The nanobody covers a patch of strands and adjoining loops on a bacterial MmcQ/YjbR family DNA-binding protein, where aromatic and aliphatic side chains lie among charged ones.

Target sequence: MDLETIRDFALSFKESSEGFPFDSDTLVFKVAGKMFLLVSLEYNPIKMSLKHLPEKGLDYREQYSSVEGAYHMNKTHWSSVVLDGSIDWETLRSWIQDSHDLVVSSLPKYKQKELRGDA

Starting nanobody sequence: QVQLVESGGGSVQAGGSLRLSCAASGYTDSIQFIAWFRQAPGKGDERVAVILVELGLTNYADSVKGRFTISQDNAKNTVYLQMNSLKPEDTALYYCASITNSTPGFEYDNWGQGTQVTVSS

All structures and binding effects described here are calculated, and none is measured. Residues are numbered sequentially along each chain, without an antibody numbering scheme.

At the start, the binder's Phe33 in CDR1, Arg47 in the framework and several CDR2 residues gather around target Phe22. CDR2 also reaches target Met35 and Trp78, while Phe106 in CDR3 lies against target Glu18, Gly19, Pro21, Val28 and Lys30. A script chooses the mutations, and each candidate is made from, and compared with, the best design so far.

## Candidate 1

Ile51Leu + Glu54Asp + Asn101Asp + Tyr108Asn is a far poorer predicted binder than the start. In CDR2, Glu54 has a salt bridge to target Lys51 and hydrogen bonds to target Asn74 and Trp78, whereas the shorter Asp54 only rests against that tryptophan. Asp101 in CDR3 gains a salt bridge to target Lys34, but the binder's Gln32 and Thr103 lose their hydrogen bonds to target Lys30. No single mutation can be blamed.

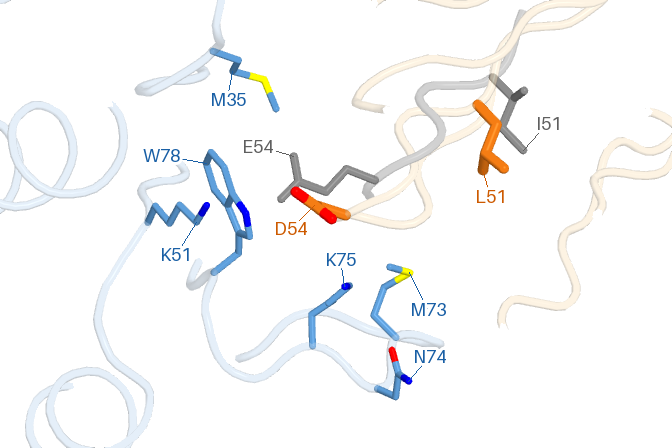
Glu54Asp and Ile51Leu, with old side chains in gray, new ones in orange and target residues, including Lys51, Asn74 and Trp78, in blue. Here and below, any dashes link polar atoms that lie close in one sampled model; some don't hold up in repeat predictions, and the text doesn't count them.

## Candidate 2

With Leu52Phe + Leu55Gly + Thr58Ser + Gly105Glu, the modelled interface deteriorates sharply. In CDR2, Phe52 extends to target Met73 and Trp78, but Gly55 trades leucine's nonpolar contact with target Met35, Leu38 and Trp78 for a backbone hydrogen bond to target Asn74. Uncovering that hydrophobic patch may be part of the cost.

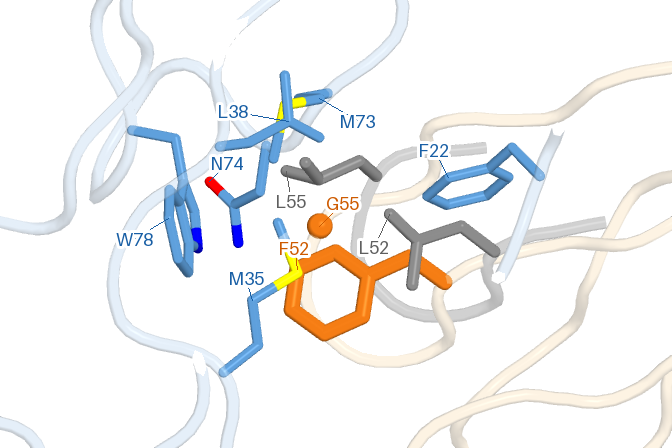
Leu55Gly and Leu52Phe beside target Phe22, Met35, Leu38 and Trp78.

## Candidate 3

Phe106Tyr comes out far behind in the prediction. The CDR3 ring keeps its neighbors and adds hydrogen bonds to the backbone of target Ser17, Val28 and Lys30, while the binder's Thr103 loses its bond to that lysine. The contacts do not readily explain so large a drop, though burying a hydroxyl may cost more than its bonds repay.

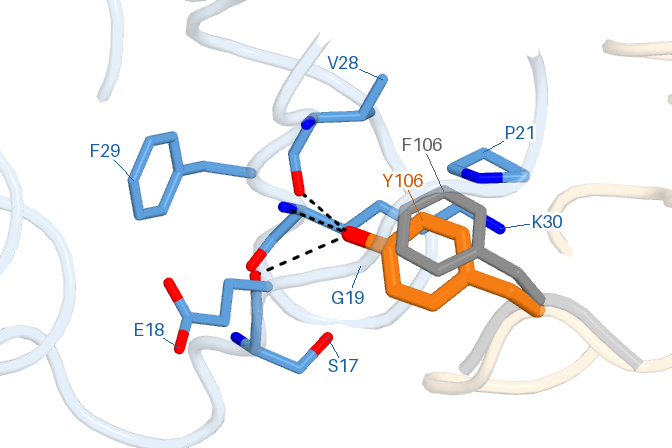
Phe106Tyr among target Ser17, Pro21, Val28 and Lys30.

## Candidate 4

Leu55Phe + Pro104Ile + Gly105Ser + Phe106Tyr underperforms badly in silico. The nanobody cannot be placed reliably on the target, so there are no new contacts to interpret. The set alters a CDR3 stretch that meets target Ser17 and Lys30, and includes the tyrosine already unfavorable alone.

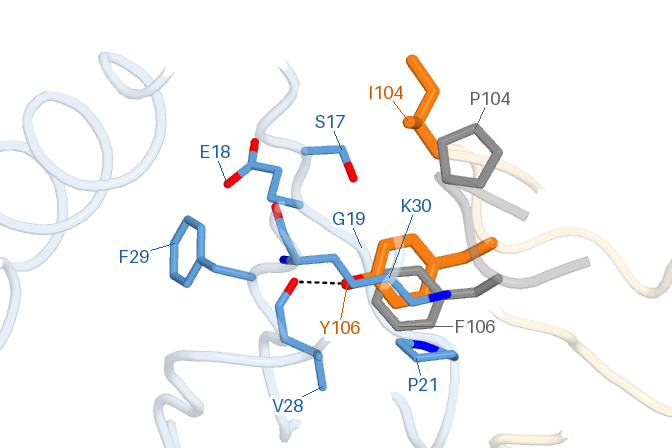
Phe106Tyr and Pro104Ile, shown with target Ser17, Pro21 and Lys30.

## Candidate 5

Asn59Trp is a better predicted binder and becomes the best design so far. This CDR2 position gives up a hydrogen bond to target Asp23, and the new indole lies against both target Phe22 and Asp23. A broad ring plausibly covers this loop better than a small amide does. Elsewhere, the binder's Phe33 reaches target Met35, and its Leu55 gains a backbone hydrogen bond with target His72.

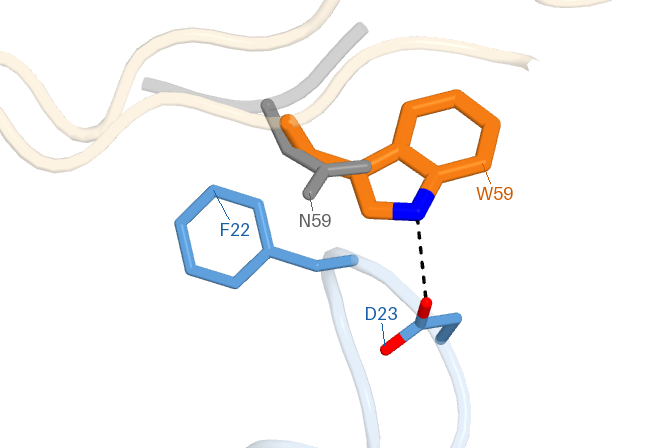
Asn59Trp next to target Phe22 and Asp23.

## Candidate 6

Glu54Asp, made on the Trp59 design, is expected to hurt. The salt bridge to target Lys51 and the hydrogen bonds to target Asn74 and Trp78 disappear, leaving a glancing contact with the tryptophan. Aspartate keeps the charge but is a methylene shorter, and apparently cannot reach these partners in this pose.

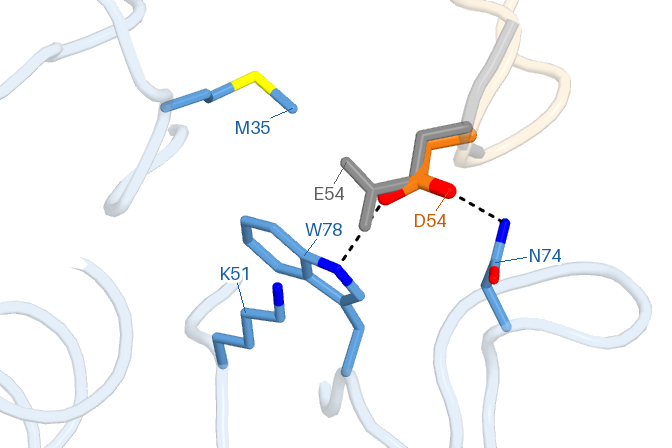
Glu54Asp with target Met35, Lys51, Asn74 and Trp78.

## Candidate 7

Leu52Phe alone falls far behind in the prediction. The ring meets target Phe22 and Met35 just as leucine does, but the binder's Leu55 and Leu57 lose contact with target Tyr71, and the backbone bond to target His72 goes. The added bulk may displace the rest of CDR2.

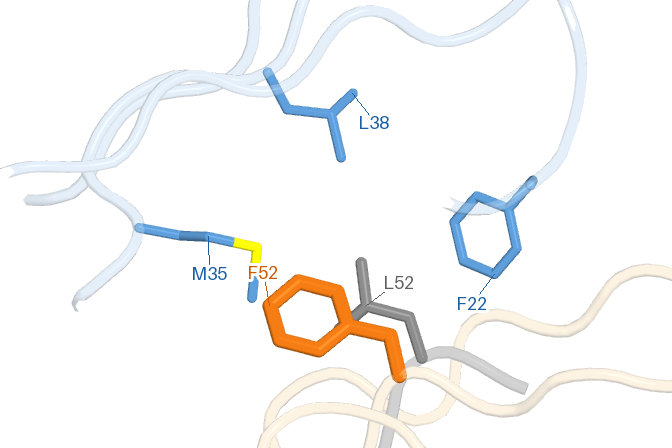
Leu52Phe near target Phe22, Met35 and Leu38.

## Candidate 8

With Thr103Asn the modelled interface improves, and the mutation is carried forward alongside Trp59. Either residue at this CDR3 position bonds to target Lys30 through its backbone. The visible gain is elsewhere, a salt bridge from the binder's Arg47 to target Asp23, so the benefit may be indirect.

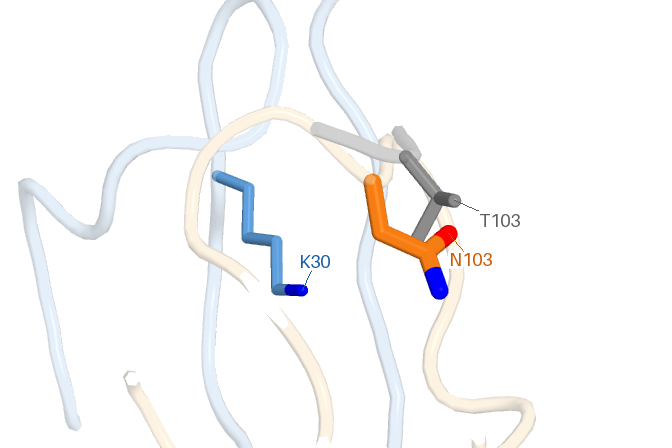
Thr103Asn beside target Lys30.

## Candidate 9

Phe33Ala + Val50Ala + Gly56Ala + Ser102Gly underperforms the best design so far in silico. Ala33 loses the CDR1 ring's contact with target Pro21, Phe22 and Met35. Ala50 still meets target Phe22, and Gly102 adds a backbone hydrogen bond with target Gly33. The missing aromatic surface is a likely cause, though it is not tested separately.

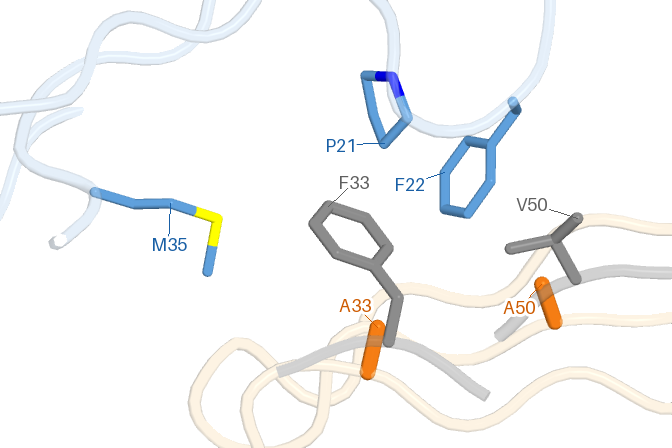
Phe33Ala and Val50Ala with target Pro21, Phe22 and Met35.

## Candidate 10

Thr100Ser comes out about level in the prediction and is not kept. Threonine and serine alike only graze target Lys30, suggesting that this CDR3 methyl group matters little. The binder's Asn101 gains hydrogen bonds to target Lys34, while its Leu55 loses backbone bonds to target His72 and Met73.

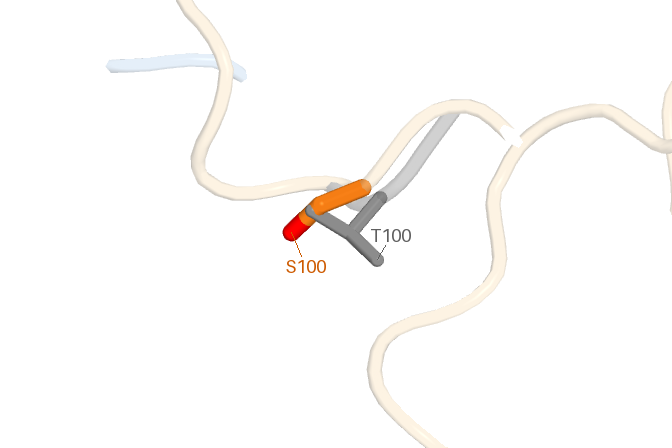
Thr100Ser, with no target residue near enough to be drawn.

## Candidate 11

Glu54Asp, now with Asn103 present, again gives a poorer predicted binder. The salt bridge to target Lys51 is lost, and Asp54 only skims target Asn74 and Trp78. The neighboring Leu55 also leaves target Leu38 and Tyr71. Insufficient reach from this pose remains the likely reason.

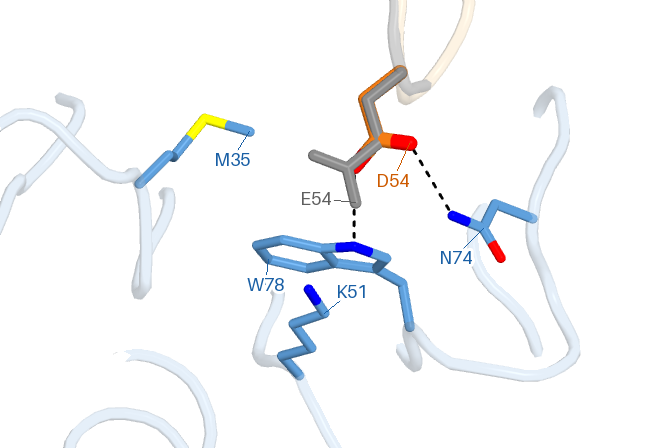
Glu54Asp near target Lys51, Asn74 and Trp78.

## Candidate 12

The modelled interface deteriorates with Leu55Ile. Isoleucine keeps target Tyr71 and Trp78 and adds target Asn74, but loses target Leu38 and the backbone hydrogen bonds with target His72 and Met73. Since size and hydrophobicity hardly change, shape probably matters: branching next to the backbone may suit this part of CDR2 less well.

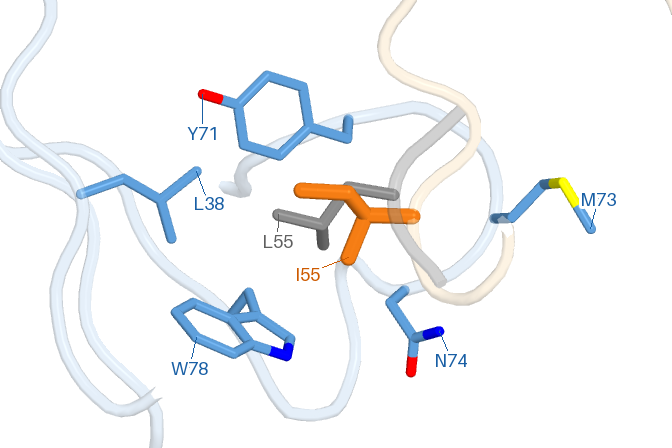
Leu55Ile among target Leu38, Tyr71, Asn74 and Trp78.

## Candidate 13

Gly56Ser + Leu57Met + Gly105Arg + Phe106Leu comes out behind in the prediction. Met57 gives up leucine's contact with target Phe22 and Tyr71, and Arg105 lacks glycine's backbone bond to target Lys30. Leu106 still occupies much of the ring's site. The binder's Phe33 and Leu52 also part from target Phe22, so poorer enclosure of that residue may contribute.

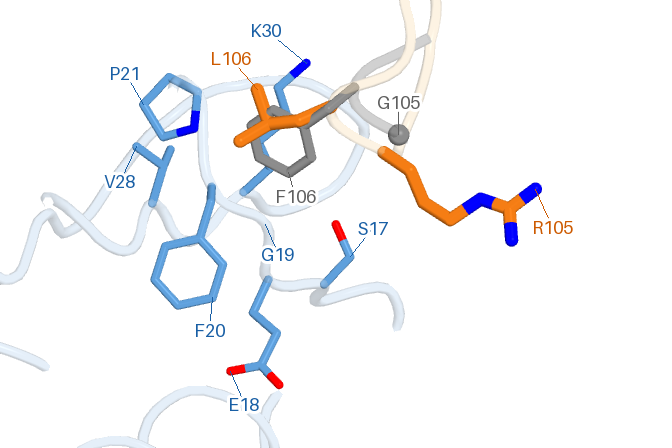
Phe106Leu and Gly105Arg with target Ser17, Pro21, Val28 and Lys30.

## Candidate 14

Leu52Tyr + Gly56Asn + Ile99Leu + Phe106Leu is expected to hurt greatly. Tyr52 adds a hydrogen bond to the backbone of target Met35, but Leu106 no longer reaches target Val28, and the salt bridges to target Asp23 and Lys51 are lost. The result fits the earlier penalty for a ring at binder position 52, without isolating it.

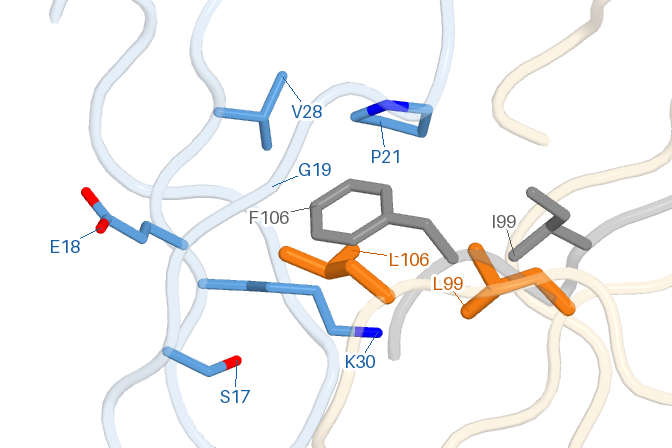
Phe106Leu and Ile99Leu beside target Pro21, Val28 and Lys30.

## Candidate 15

Leu57Phe is a poorer predicted binder. This CDR2 side chain stays on target Phe22 but exchanges target Tyr71 for Leu38, and the binder's Leu55 loses its backbone bonds with target His72 and Met73. Making room for the ring may pull the loop away from those partners.

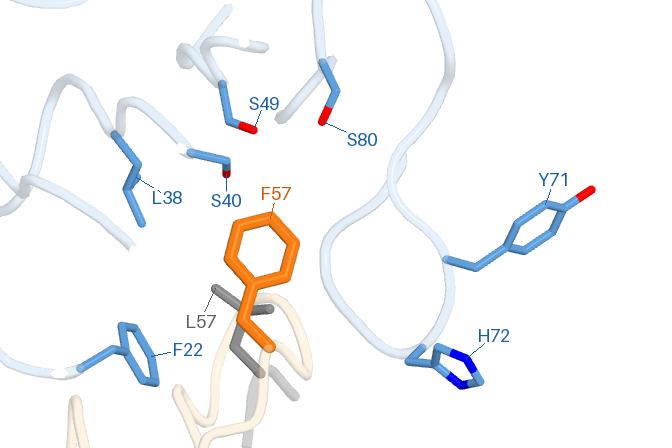
Leu57Phe amid target Phe22, Leu38, Tyr71 and His72.

## Candidate 16

Glu54Asp + Leu57Phe + Pro104Met + Phe106Tyr underperforms by a wide margin in silico. Asp54 loses glutamate's polar bonds, and Tyr106 lacks phenylalanine's contact with target Glu18 and Val28. Met104 leans on target Ala32 and Gly33 in place of a backbone bond to target Ser17. Every mutation here except Pro104Met has been unfavorable alone, so the methionine's own effect is unclear.

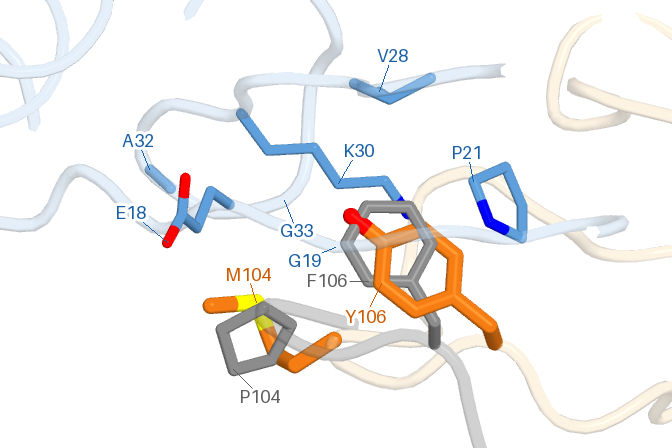
Phe106Tyr and Pro104Met with target Pro21, Lys30, Ala32 and Gly33.

## Candidate 17

With Val50Ser + Leu57Ile + Asn101Lys + Ser102Arg, the modelled interface deteriorates. Ser50 adds a hydrogen bond to the backbone of target Phe22, and Ile57 keeps leucine's partners, but the salt bridge to target Asp23 goes. The new CDR3 cations find no firm partner, and Lys101 lies near target Lys34, where like charges may repel.

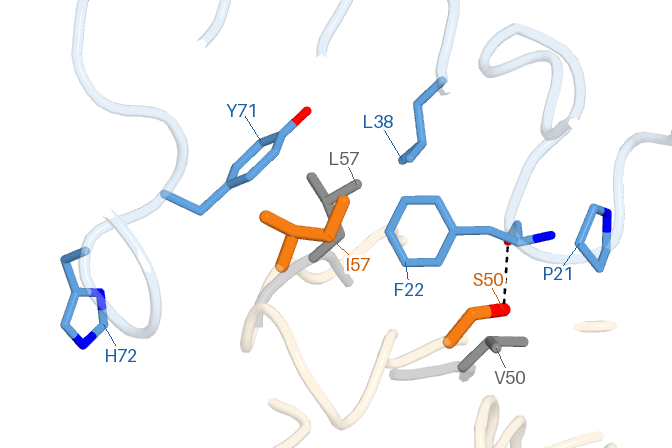
Leu57Ile and Val50Ser near target Pro21, Phe22 and Tyr71.

## Candidate 18

Gln32Ser + Glu54Asp + Thr100Ser + Pro104Asp comes out ahead in the prediction, and the whole set is carried forward. The pose shifts, and Asp54 forms a salt bridge with target Lys34 in place of glutamate's bridge to target Lys51. In CDR1, Ser32 sits against target Gly33 without glutamine's hydrogen bonds. Asp104 retains the backbone bond to target Ser17, and Ser100 makes no lasting contact.

The binder's Phe33 gains target Lys30, while its Leu52 leaves target Phe22 and the bridge to target Asp23 is lost. The shift seems to give the short aspartate a lysine within reach, but the gain cannot be assigned to one mutation.

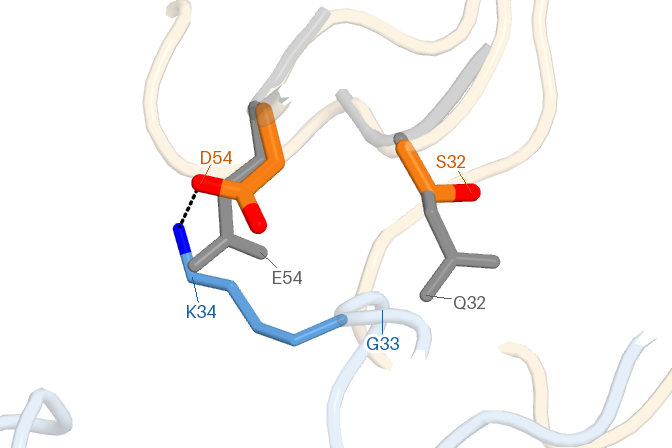
Glu54Asp and Gln32Ser with target Gly33 and Lys34, the old binder overlaid on the new pose.

## Candidate 19

Leu55Phe + Trp59Met + Gly105Glu + Phe106Gly is a much poorer predicted binder, and no reliable bound arrangement emerges. It removes both the indole covering target Phe22 and Asp23 and the CDR3 ring lying across the target's strands. Those losses plausibly contribute, although there are no new contacts to confirm it.

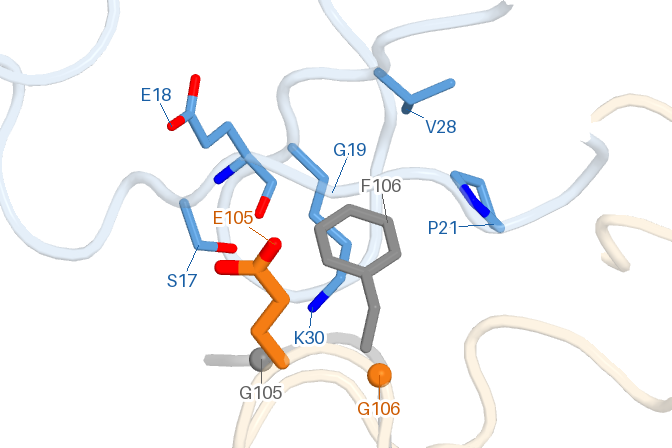
Phe106Gly and Gly105Glu overlaid on the earlier design's pose, with target Ser17, Pro21, Val28 and Lys30.

## The final design

The best design overall is candidate 18, which carries Gln32Ser + Glu54Asp + Asn59Trp + Thr100Ser + Thr103Asn + Pro104Asp. It far outperforms the start in silico, and its interface is predicted with confidence.

Final nanobody sequence: QVQLVESGGGSVQAGGSLRLSCAASGYTDSISFIAWFRQAPGKGDERVAVILVDLGLTWYADSVKGRFTISQDNAKNTVYLQMNSLKPEDTALYYCASISNSNDGFEYDNWGQGTQVTVSS

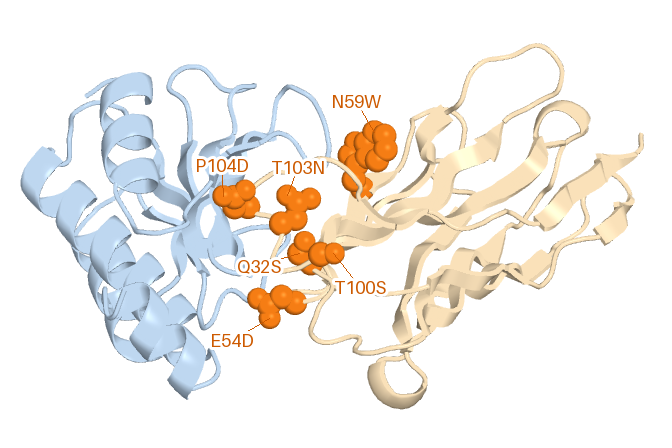
The whole final complex, with the target in pale blue, the binder in pale orange and side chains that differ from the start as orange spheres.

## What this target wants from a binder

The predictions favor a largely nonpolar enclosure of target Phe22, built from the binder's Phe33, Val50, Leu57 and Trp59, with Arg47 bonding to the target loop's backbone. Tryptophan at 59 helps on its own. They also favor phenylalanine at binder position 106, across the strand surface by target Val28 and Lys30. Next to it, binder residues 103 to 105 hold target Ser17 and Lys30 through their backbone, with asparagine preferred to threonine at 103.

In CDR2, the predictions favor leucine at 52, 55 and 57, and an acid at 54 that can reach a target lysine. That means glutamate in the original pose, and aspartate only in the shifted pose seen with Ser32, Ser100 and Asp104.

The clearest binder changes to avoid are phenylalanine at 52 or 57, isoleucine at 55 and tyrosine at 106, each predicted to hurt alone. Removing the ring at 33 or 106, or replacing Gly105, also looks unfavorable, though that evidence comes only from combined mutations. Added hydrogen bonds do not by themselves make a better predicted binder on this surface.